# Fitting a nanobody to a bacterial light sensor

A methionine sits near the end of a helix in the target, a Paracoccus protein from the family of sensors of blue light using FAD. Around it lie more methionines, a neighboring strand and a polar loop. This is the surface our nanobody faces. All structures and outcomes here are computed, so every verdict on binding is a prediction from a modeled interface, with no measurement behind it.

Target: MQLTRLVYASHHGGTSEEALRDIFDRSCSNNEKDGITGLLIAGEEDFLQLLEGGRTEVAECMMRIMKDDRHQRIRILLAGETGSRLFSEWSMRCMTTAQIRRKSRIATG

Starting nanobody: DVQLVESGGGLVQPGGSLRLSCAASESTLSLYNMAWYRQGPGEQRELVAVIFDTDFIAYADSVKGRFTISRDNAKNMVYLLMSNLRPEDTAVYYCNRRNGDPWGQGTQVTVSS

A model of the two together, with the target as the first chain:
């Protein structure tokens, strides 16, 4: 089975934690239904997302992202085919950079 | 900013075909996320097709199987080939990157018997 892996960055220009939670919840719900796995990271003004799934489902996901005004200046950083998932145990993992920094400090101790 | 100019619209009968063109004014045009939009009478502008790279193309459900987006990097052009046109495809068509670029004038497509 051939999977598509796509990494993109986009600009949200800063958003509240409440709006971020809504974006994370919608991303997880939609991608679970479509068999898309990956990672969504929210920085202060930008998103970074990795998507893995069928070519059609990933393309449809990108259509939704292009329609969402909270994803401006979308840039594809990586696109290709793969035989296996990096995130096979999760439908979509969503994190903020603050959450990543806290975990990193604890782990590097 | 990059200026984008749409062309190729016109009057066509149902079932007909048209090819729309999107030309950039400068060679700095980003080709990673070019998209076609359309706005029908009294309607909101809607996304029709997007091309991210040569392998990643997506279409709105309403045009799948009838429209083909493509690009020619040597000519700095993006195209929309529209086939089997229907009256509901009547709209002003725009190309845009959603990258802060201003919207162009668009090109009118009218599908009428």
């Amino acid at each position: 089975m051939q999977l598509t892996r796509l990494v993109y960055a986009s600009h949200h220009g800063g958003t509240s934690e409440e709006a971020l939670r809504d974006i994370f919840d919608r991303s997880c719900s939609n991608n679970e239904k479509d068999g898309i796995t990956g990672l969504l990271i929210a920085g202060e003004e930008d998103f970074l997302q990795l998507l893995e799934g069928g070519r059609t489902e990933v393309a449809e996901c990108m259509m939704r992202i292009m329609k969402d005004d909270r994803h401006q200046r979308i840039r594809i950083l990586l696109a290709g085919e793969t035989g296996s998932r990096l995130f096979s145990e999760w439908s979509m993992r969503c994190m903020t950079t603050a959450q990543i920094r806290r975990k990193s400090r604890i782990a590097t101790g | 900013d990059v200026q984008l100019v749409e062309s190729g619209g016109g009057l066509v009968q149902p079932g007909g075909s048209l090819r729309l063109s999107c030309a950039a004014s400068e060679s700095t045009l980003s080709l990673y996320n070019m998209a076609w939009y359309r706005q029908g009478p009294g309607e909101q502008r809607e996304l029709v097709a997007v091309i991210f790279d040569t392998d990643f193309i997506a279409y709105a459900d309403s045009v799948k199987g009838r429209f083909t987006i493509s690009r020619d990097n040597a000519k700095n052009m993006v195209y929309l080939l529209m086939s089997n046109l229907r009256p509901e495809d009547t709209a002003v068509y725009y190309c845009n990157r959603r990258n802060g670029d201003p919207w162009g004038q668009g090109t009118q497509v009218t599908v009428s018997s």

Numbering runs sequentially along each chain, without an antibody numbering scheme.

That methionine is the target's M66, and at the start the binder's L47, V50 and F52 all rest against it. Nearby, binder F56 covers target T4, L6 and V58, while binder R98 and K64 form salt bridges with target D69 and E60, respectively. A script picks the mutations, and each mutant is built from and compared with the incumbent, the best design so far.

## 1. Are N33Y, F52Y and Y59W likely to harm binding?

Yes, they are predicted to be harmful. In the incumbent, F52 in CDR2 packs against target M62, M66 and I76. N33 in CDR1 only grazes target M66 and I74, and Y59 in CDR2 grazes M63. All three side chains grow, which may crowd the interface, but the mutant has no reliable pose in which to check.

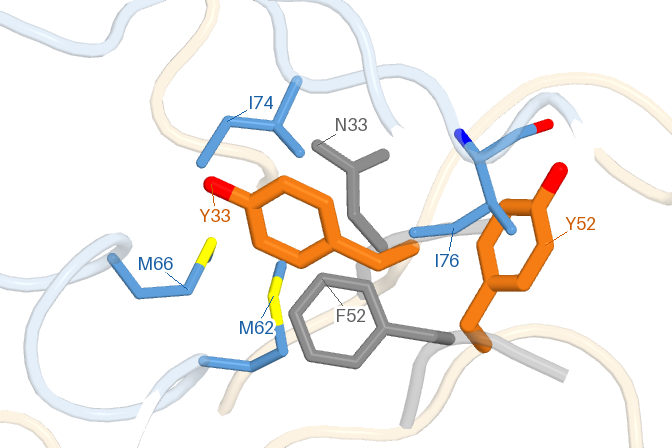
F52Y and N33Y overlaid on the earlier pose near target M62, M66, I74 and I76, with old side chains gray, new ones orange and target residues blue. Each close-up shows one of several predicted models, with close polar atoms joined by dashes; only those that persist from model to model count as bonds in the text.

## 2. Does F52Y alone make the association less stable?

Yes, the modeled association is less stable, and the binder cannot be placed with confidence. Tyrosine adds just a hydroxyl to the ring lying against target M62, M66 and I76. Those greasy side chains plausibly offer neither room nor a good hydrogen-bond partner for it.

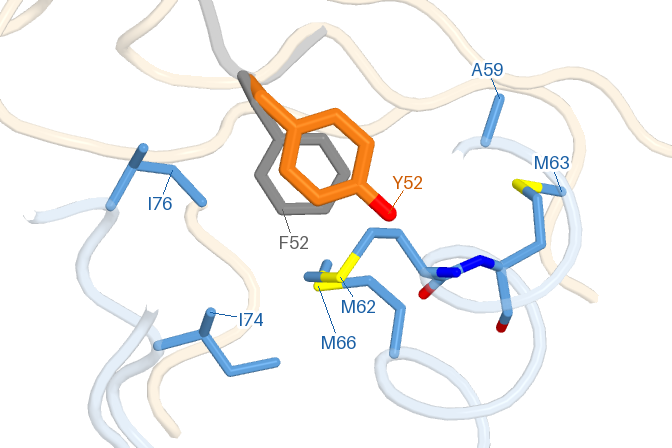
F52Y overlaid on the earlier pose, with target M62, M66 and I76.

## 3. Is binding impaired by F52M?

Yes, predicted binding is impaired. Methionine keeps the position hydrophobic, yet no dependable pose emerges. Together with the tyrosine result, this suggests that target M62, M66 and I76 favor a side chain that is flat and rigid as well as nonpolar.

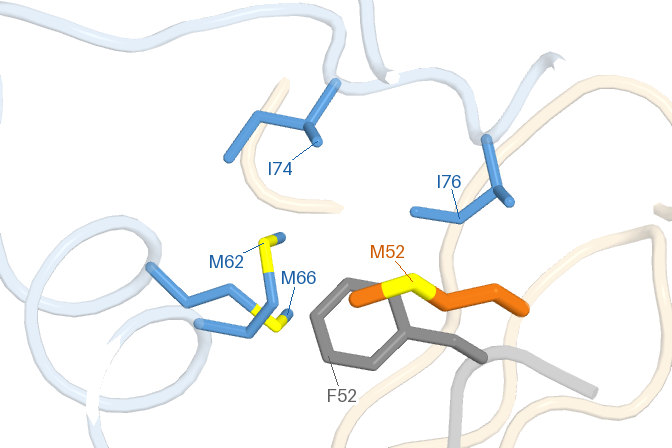
F52M beside target M62, M66, I74 and I76.

## 4. Are V50W, F56N, Y59V and N99W deleterious to binding?

Yes, the set is computed to be deleterious. In CDR2, a bulky indole replaces the small valine on target M66, a polar amide replaces the ring on T4, L6 and V58, and position 59 shrinks beside M63. In CDR3, N99 had leaned on target R73. With four changes and an uncertain pose, none can be singled out.

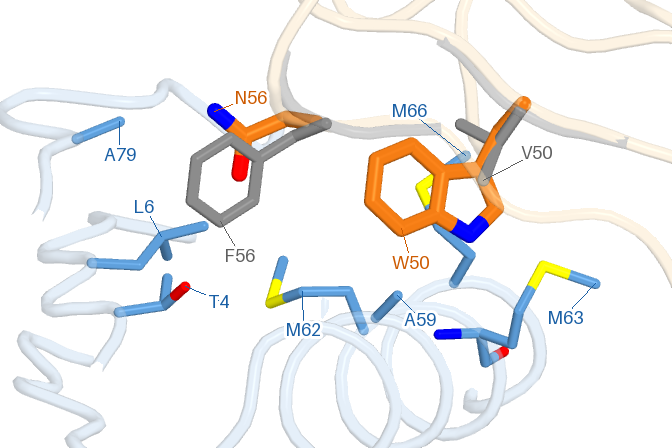
F56N and V50W overlaid on the earlier pose, near target T4, L6 and M66.

## 5. Does N33W make a better or a worse binder?

A worse one, by prediction. The binder's N33 only brushes target M66 and I74, so a larger side chain might seem able to add packing. Instead the model finds no convincing placement, perhaps because the gap is too small for tryptophan.

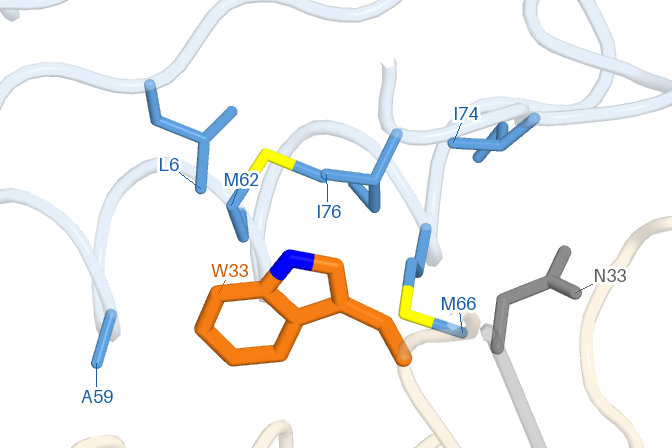
N33W near target M62, M66, I74 and I76.

## 6. What happens to binding with V50E, F52V and N99W?

It likely goes down. The mutant puts a charge where V50 meets target M66, removes the F52 ring from the same hydrophobic patch, and adds bulk beside target R73. Either of the first two could be costly, though the unresolved pose leaves the cause open.

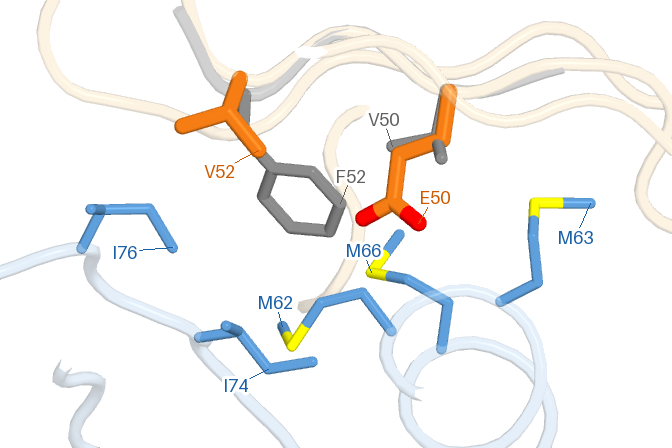
F52V and V50E overlaid on the earlier pose, by target M62, M66 and I76.

## 7. Is A58W likely to harm binding?

Yes, it is likely harmful. The binder's A58, in CDR2, lies against A59 and M63 on the target helix. An alanine that already touches its partners leaves little spare room, which may be why the tryptophan mutant has no trustworthy pose.

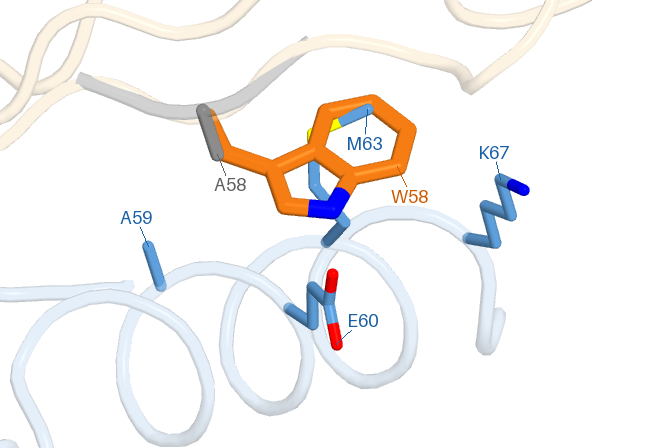
A58W overlaid on the earlier pose, next to target A59 and M63.

## 8. Do Y32W, F52L and R98K make the association less stable?

Yes, it is predicted to be less stable. Y32 in CDR1 has no steady contact to lose, whereas F52 packs on target M62, M66 and I76, and R98 in CDR3 pairs with target D69. Leucine stays greasy and lysine stays positive, but the pose becomes uncertain. Losing the ring is a reasonable suspect, given the earlier results at 52, though this mutant cannot isolate it.

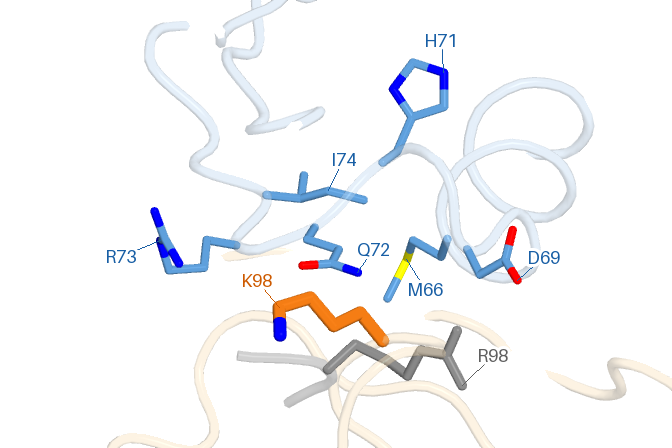
R98K beside target M66, D69 and R73.

## 9. Is binding impaired by R98S?

Yes, the model has it impaired, with no settled pose. The binder's R98 makes a salt bridge with target D69 and a backbone-to-backbone hydrogen bond with R73. Serine can still offer a backbone, so the likelier loss is the side chain's charge and reach.

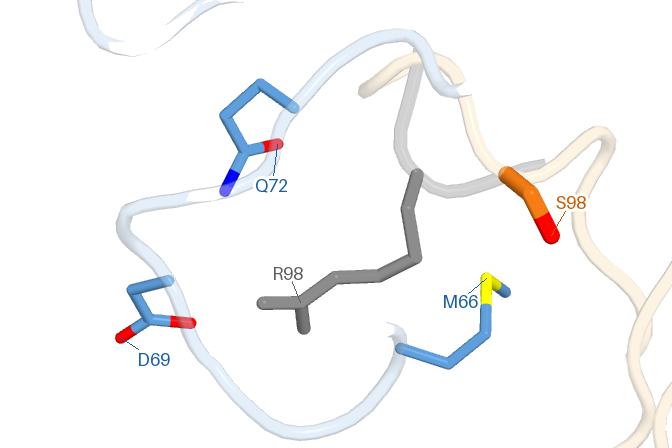
R98S overlaid on the earlier pose, with target M66, D69 and Q72.

## 10. Are V50Y, F56I and A58L deleterious to binding?

Yes, they are expected to be deleterious. Two small binder residues grow against the helix carrying target A59, M63 and M66, while the ring on T4, L6 and V58 becomes a branched chain. Poor shape matching is plausible, but no firm pose confirms it. The starting design remains the incumbent.

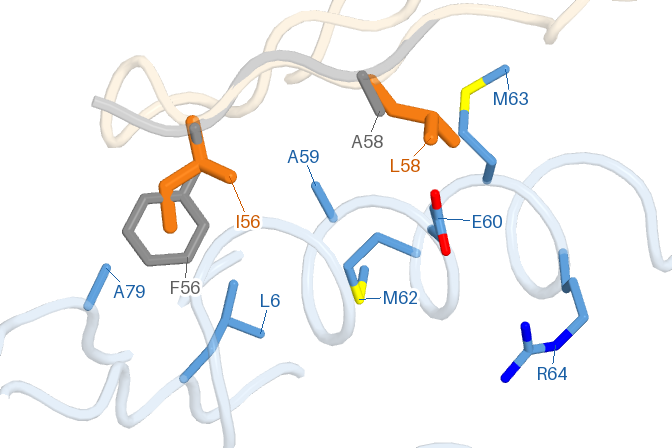
F56I and A58L overlaid on the earlier pose, near target L6, A59 and M63.

## 11. Does T54N make a better or a worse binder?

A far better one, by prediction, and it becomes the incumbent. T54 in CDR2 has no steady contact, while N54 packs against I76 on the target strand. Elsewhere, binder D53 gains a hydrogen bond to the I76 backbone, and R98 gains packing on target M66.

That is a wide effect for a small swap. Asparagine adopts turn geometries that are awkward for threonine, so it may let CDR2 settle against the strand.

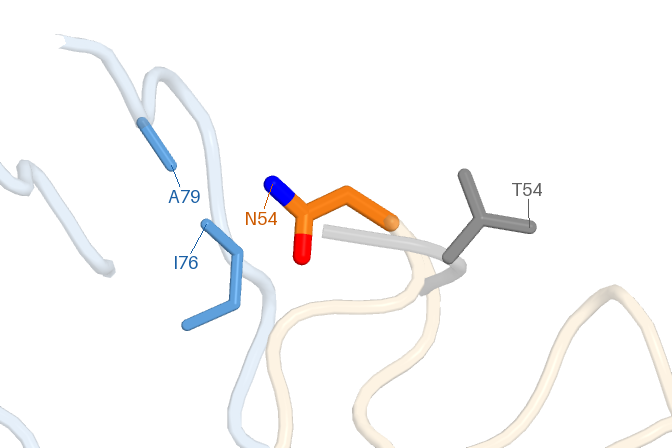
T54N near target I76 and A79, with the old binder overlaid on the new pose.

## 12. What happens to binding with N33E, D55G, Y59K and R98K?

It likely goes up, and all four mutations carry forward. Position 33 trades the incumbent's hydrogen bond to the target I74 backbone for packing on M66. Position 55 has no steady contact before or after, and 59 still only skims target M63.

K98 keeps arginine's packing on target M66 and its hydrogen bonds to the M66 and D68 backbones. It adds packing on I74 but drops the H71 backbone bond and the D69 salt bridge. Binder N99 gains a hydrogen bond to target Q72. No single mutation can take the credit, but lysine at 98, also present in mutant 8, is evidently acceptable here.

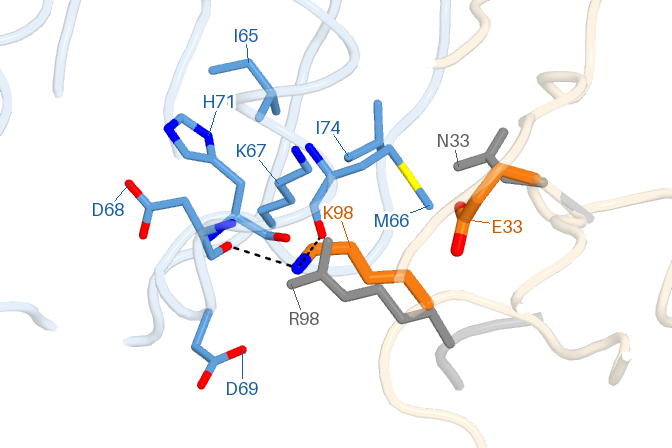
R98K and N33E among target M66, D68, D69, H71 and I74.

## 13. Are M34I, D53N and G100A likely to harm binding?

No, they are likely beneficial, and this mutant takes over as incumbent. N53 keeps aspartate's hydrogen bond to the target I76 backbone and adds packing on R75 and I76. A neutral amide may sit more comfortably against that strand than a charge does.

Binder F56 also picks up target I76, and K98 forms the salt bridge with D69. Positions 34 in CDR1 and 100 in CDR3 make no steady contact either way, but could act indirectly, so the gain belongs to the trio.

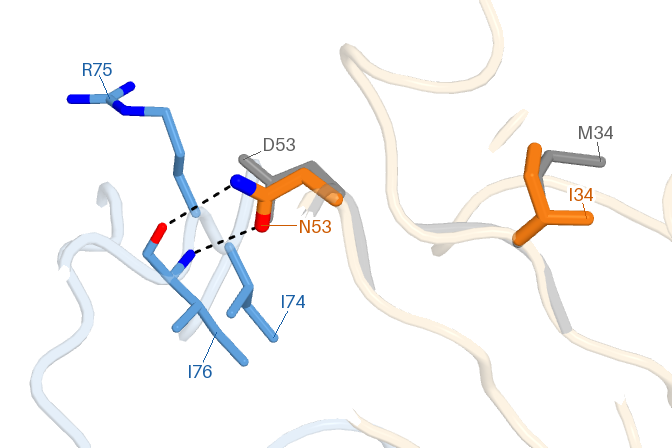
D53N and M34I, with target I74, R75 and I76.

## 14. Does N53R make the association less stable?

Yes, the computed association is far less stable, and confidence in the pose is lost. Aspartate and asparagine are both short and both bond to the target I76 backbone. Arginine is probably too long to do the same, and it brings a positive charge close to target R75.

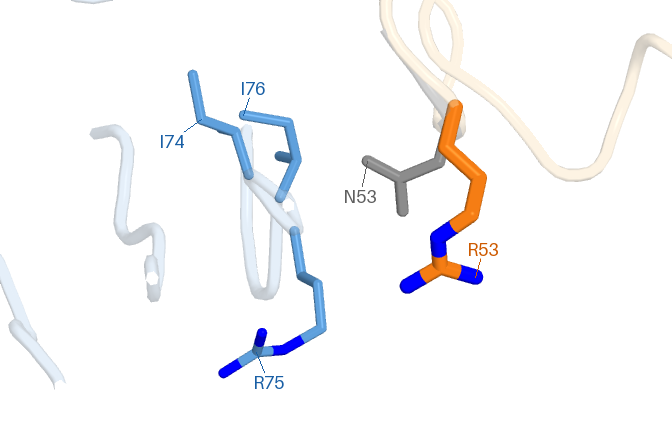
N53R beside target I74, R75 and I76.

## 15. Is binding impaired by E33K, V50A, F52Y and F56I?

Yes, predicted binding is severely impaired. In the incumbent, E33, V50 and F52 all touch target M66, and F56 spans L6, R55, A59, M62 and I76. The mutant reverses a charge, trims the valine and alters both rings, leaving no credible pose. F52Y was unfavorable alone in the starting design, but its share here is unknown.

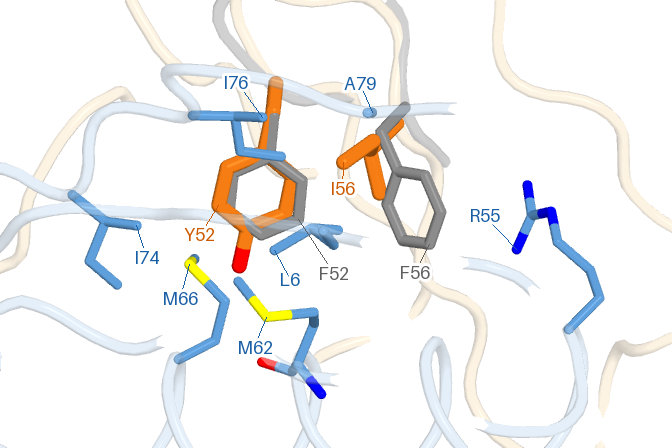
F56I and F52Y overlaid on the earlier pose, near target L6, M62, M66 and I76.

## 16. Are A58P, K59Y and N99E deleterious to binding?

Yes, strongly so in the model, which cannot place the binder reliably. Proline may distort the backbone facing target A59 and M63. Glutamate replaces the amide that bonds to target Q72, adding negative charge near the loop carrying D68 and D69. K59Y restores a residue that only skimmed M63. Their separate effects are unresolved.

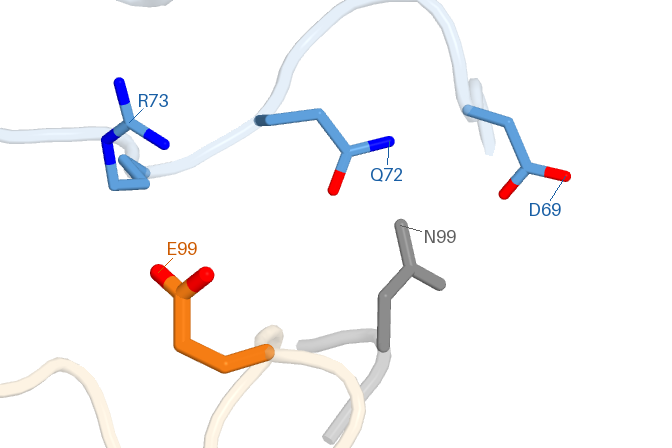
N99E overlaid on the earlier pose, by target D69, Q72 and R73.

## 17. Do N54T, K59Y and K98R make a better or a worse binder?

A far worse one, by prediction, with no secure pose. All three restore starting residues. They replace N54 on target I76, the lightly engaged K59, and K98 with its backbone bonds and D69 salt bridge. N54T is the leading suspect, since the opposite swap helped greatly with Y59 and R98 in place, but that remains an inference.

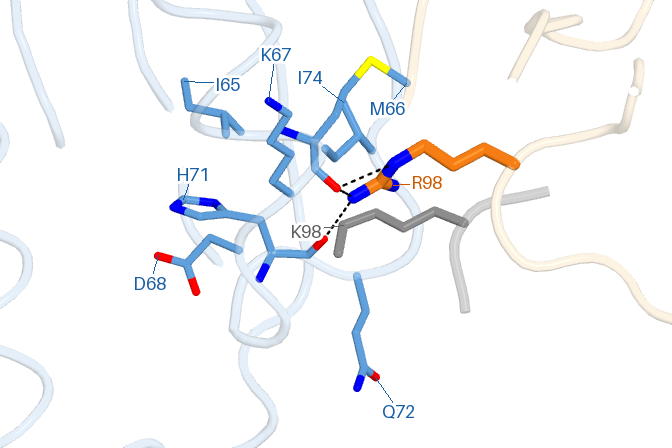
K98R among target M66, D68, H71 and I74.

## What the predictions favor

The best design is mutant 13, with a confidently modeled interface and far better predicted binding than the start. It carries N33E, M34I, D53N, T54N, D55G, Y59K, R98K and G100A.

Final nanobody: DVQLVESGGGLVQPGGSLRLSCAASESTLSLYEIAWYRQGPGEQRELVAVIFNNGFIAKADSVKGRFTISRDNAKNMVYLLMSNLRPEDTAVYYCNRKNADPWGQGTQVTVSS

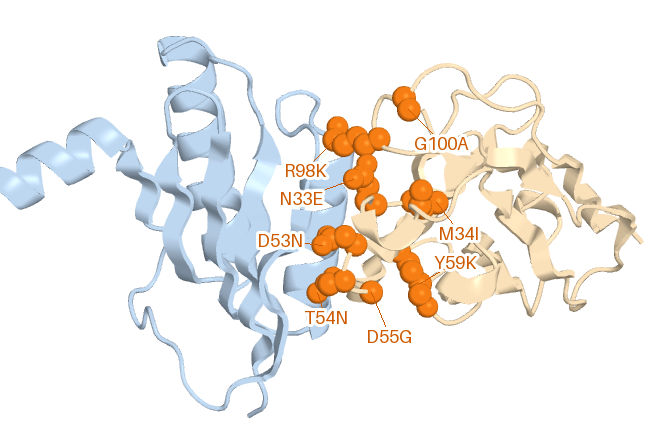
The final complex, with the target pale blue, the binder pale orange and the side chains that differ from the start as orange spheres.

The predictions favor a closely fitted, mostly hydrophobic center. Binder E33, L47, V50 and F52 surround target M66, F56 reaches L6, M62 and I76, and little A58 meets the helix. The case for phenylalanine is strongest at 52, while positions 50 and 56 were only changed alongside others.

At the edges, they favor short polar side chains at binder 53 and 54 against target I76, with asparagine at 54 the clearest single gain. Position 98 suits a long, positive side chain that reaches target D69 and the nearby backbone carbonyls. Binder N99 bonds to target Q72, and K64 pairs with E60.

The changes to avoid, on these predictions, are tryptophan at 33 or 58, tyrosine or methionine at 52, arginine at 53 and serine at 98. This target appears to reward a snug fit and well-placed hydrogen bonds more than added bulk.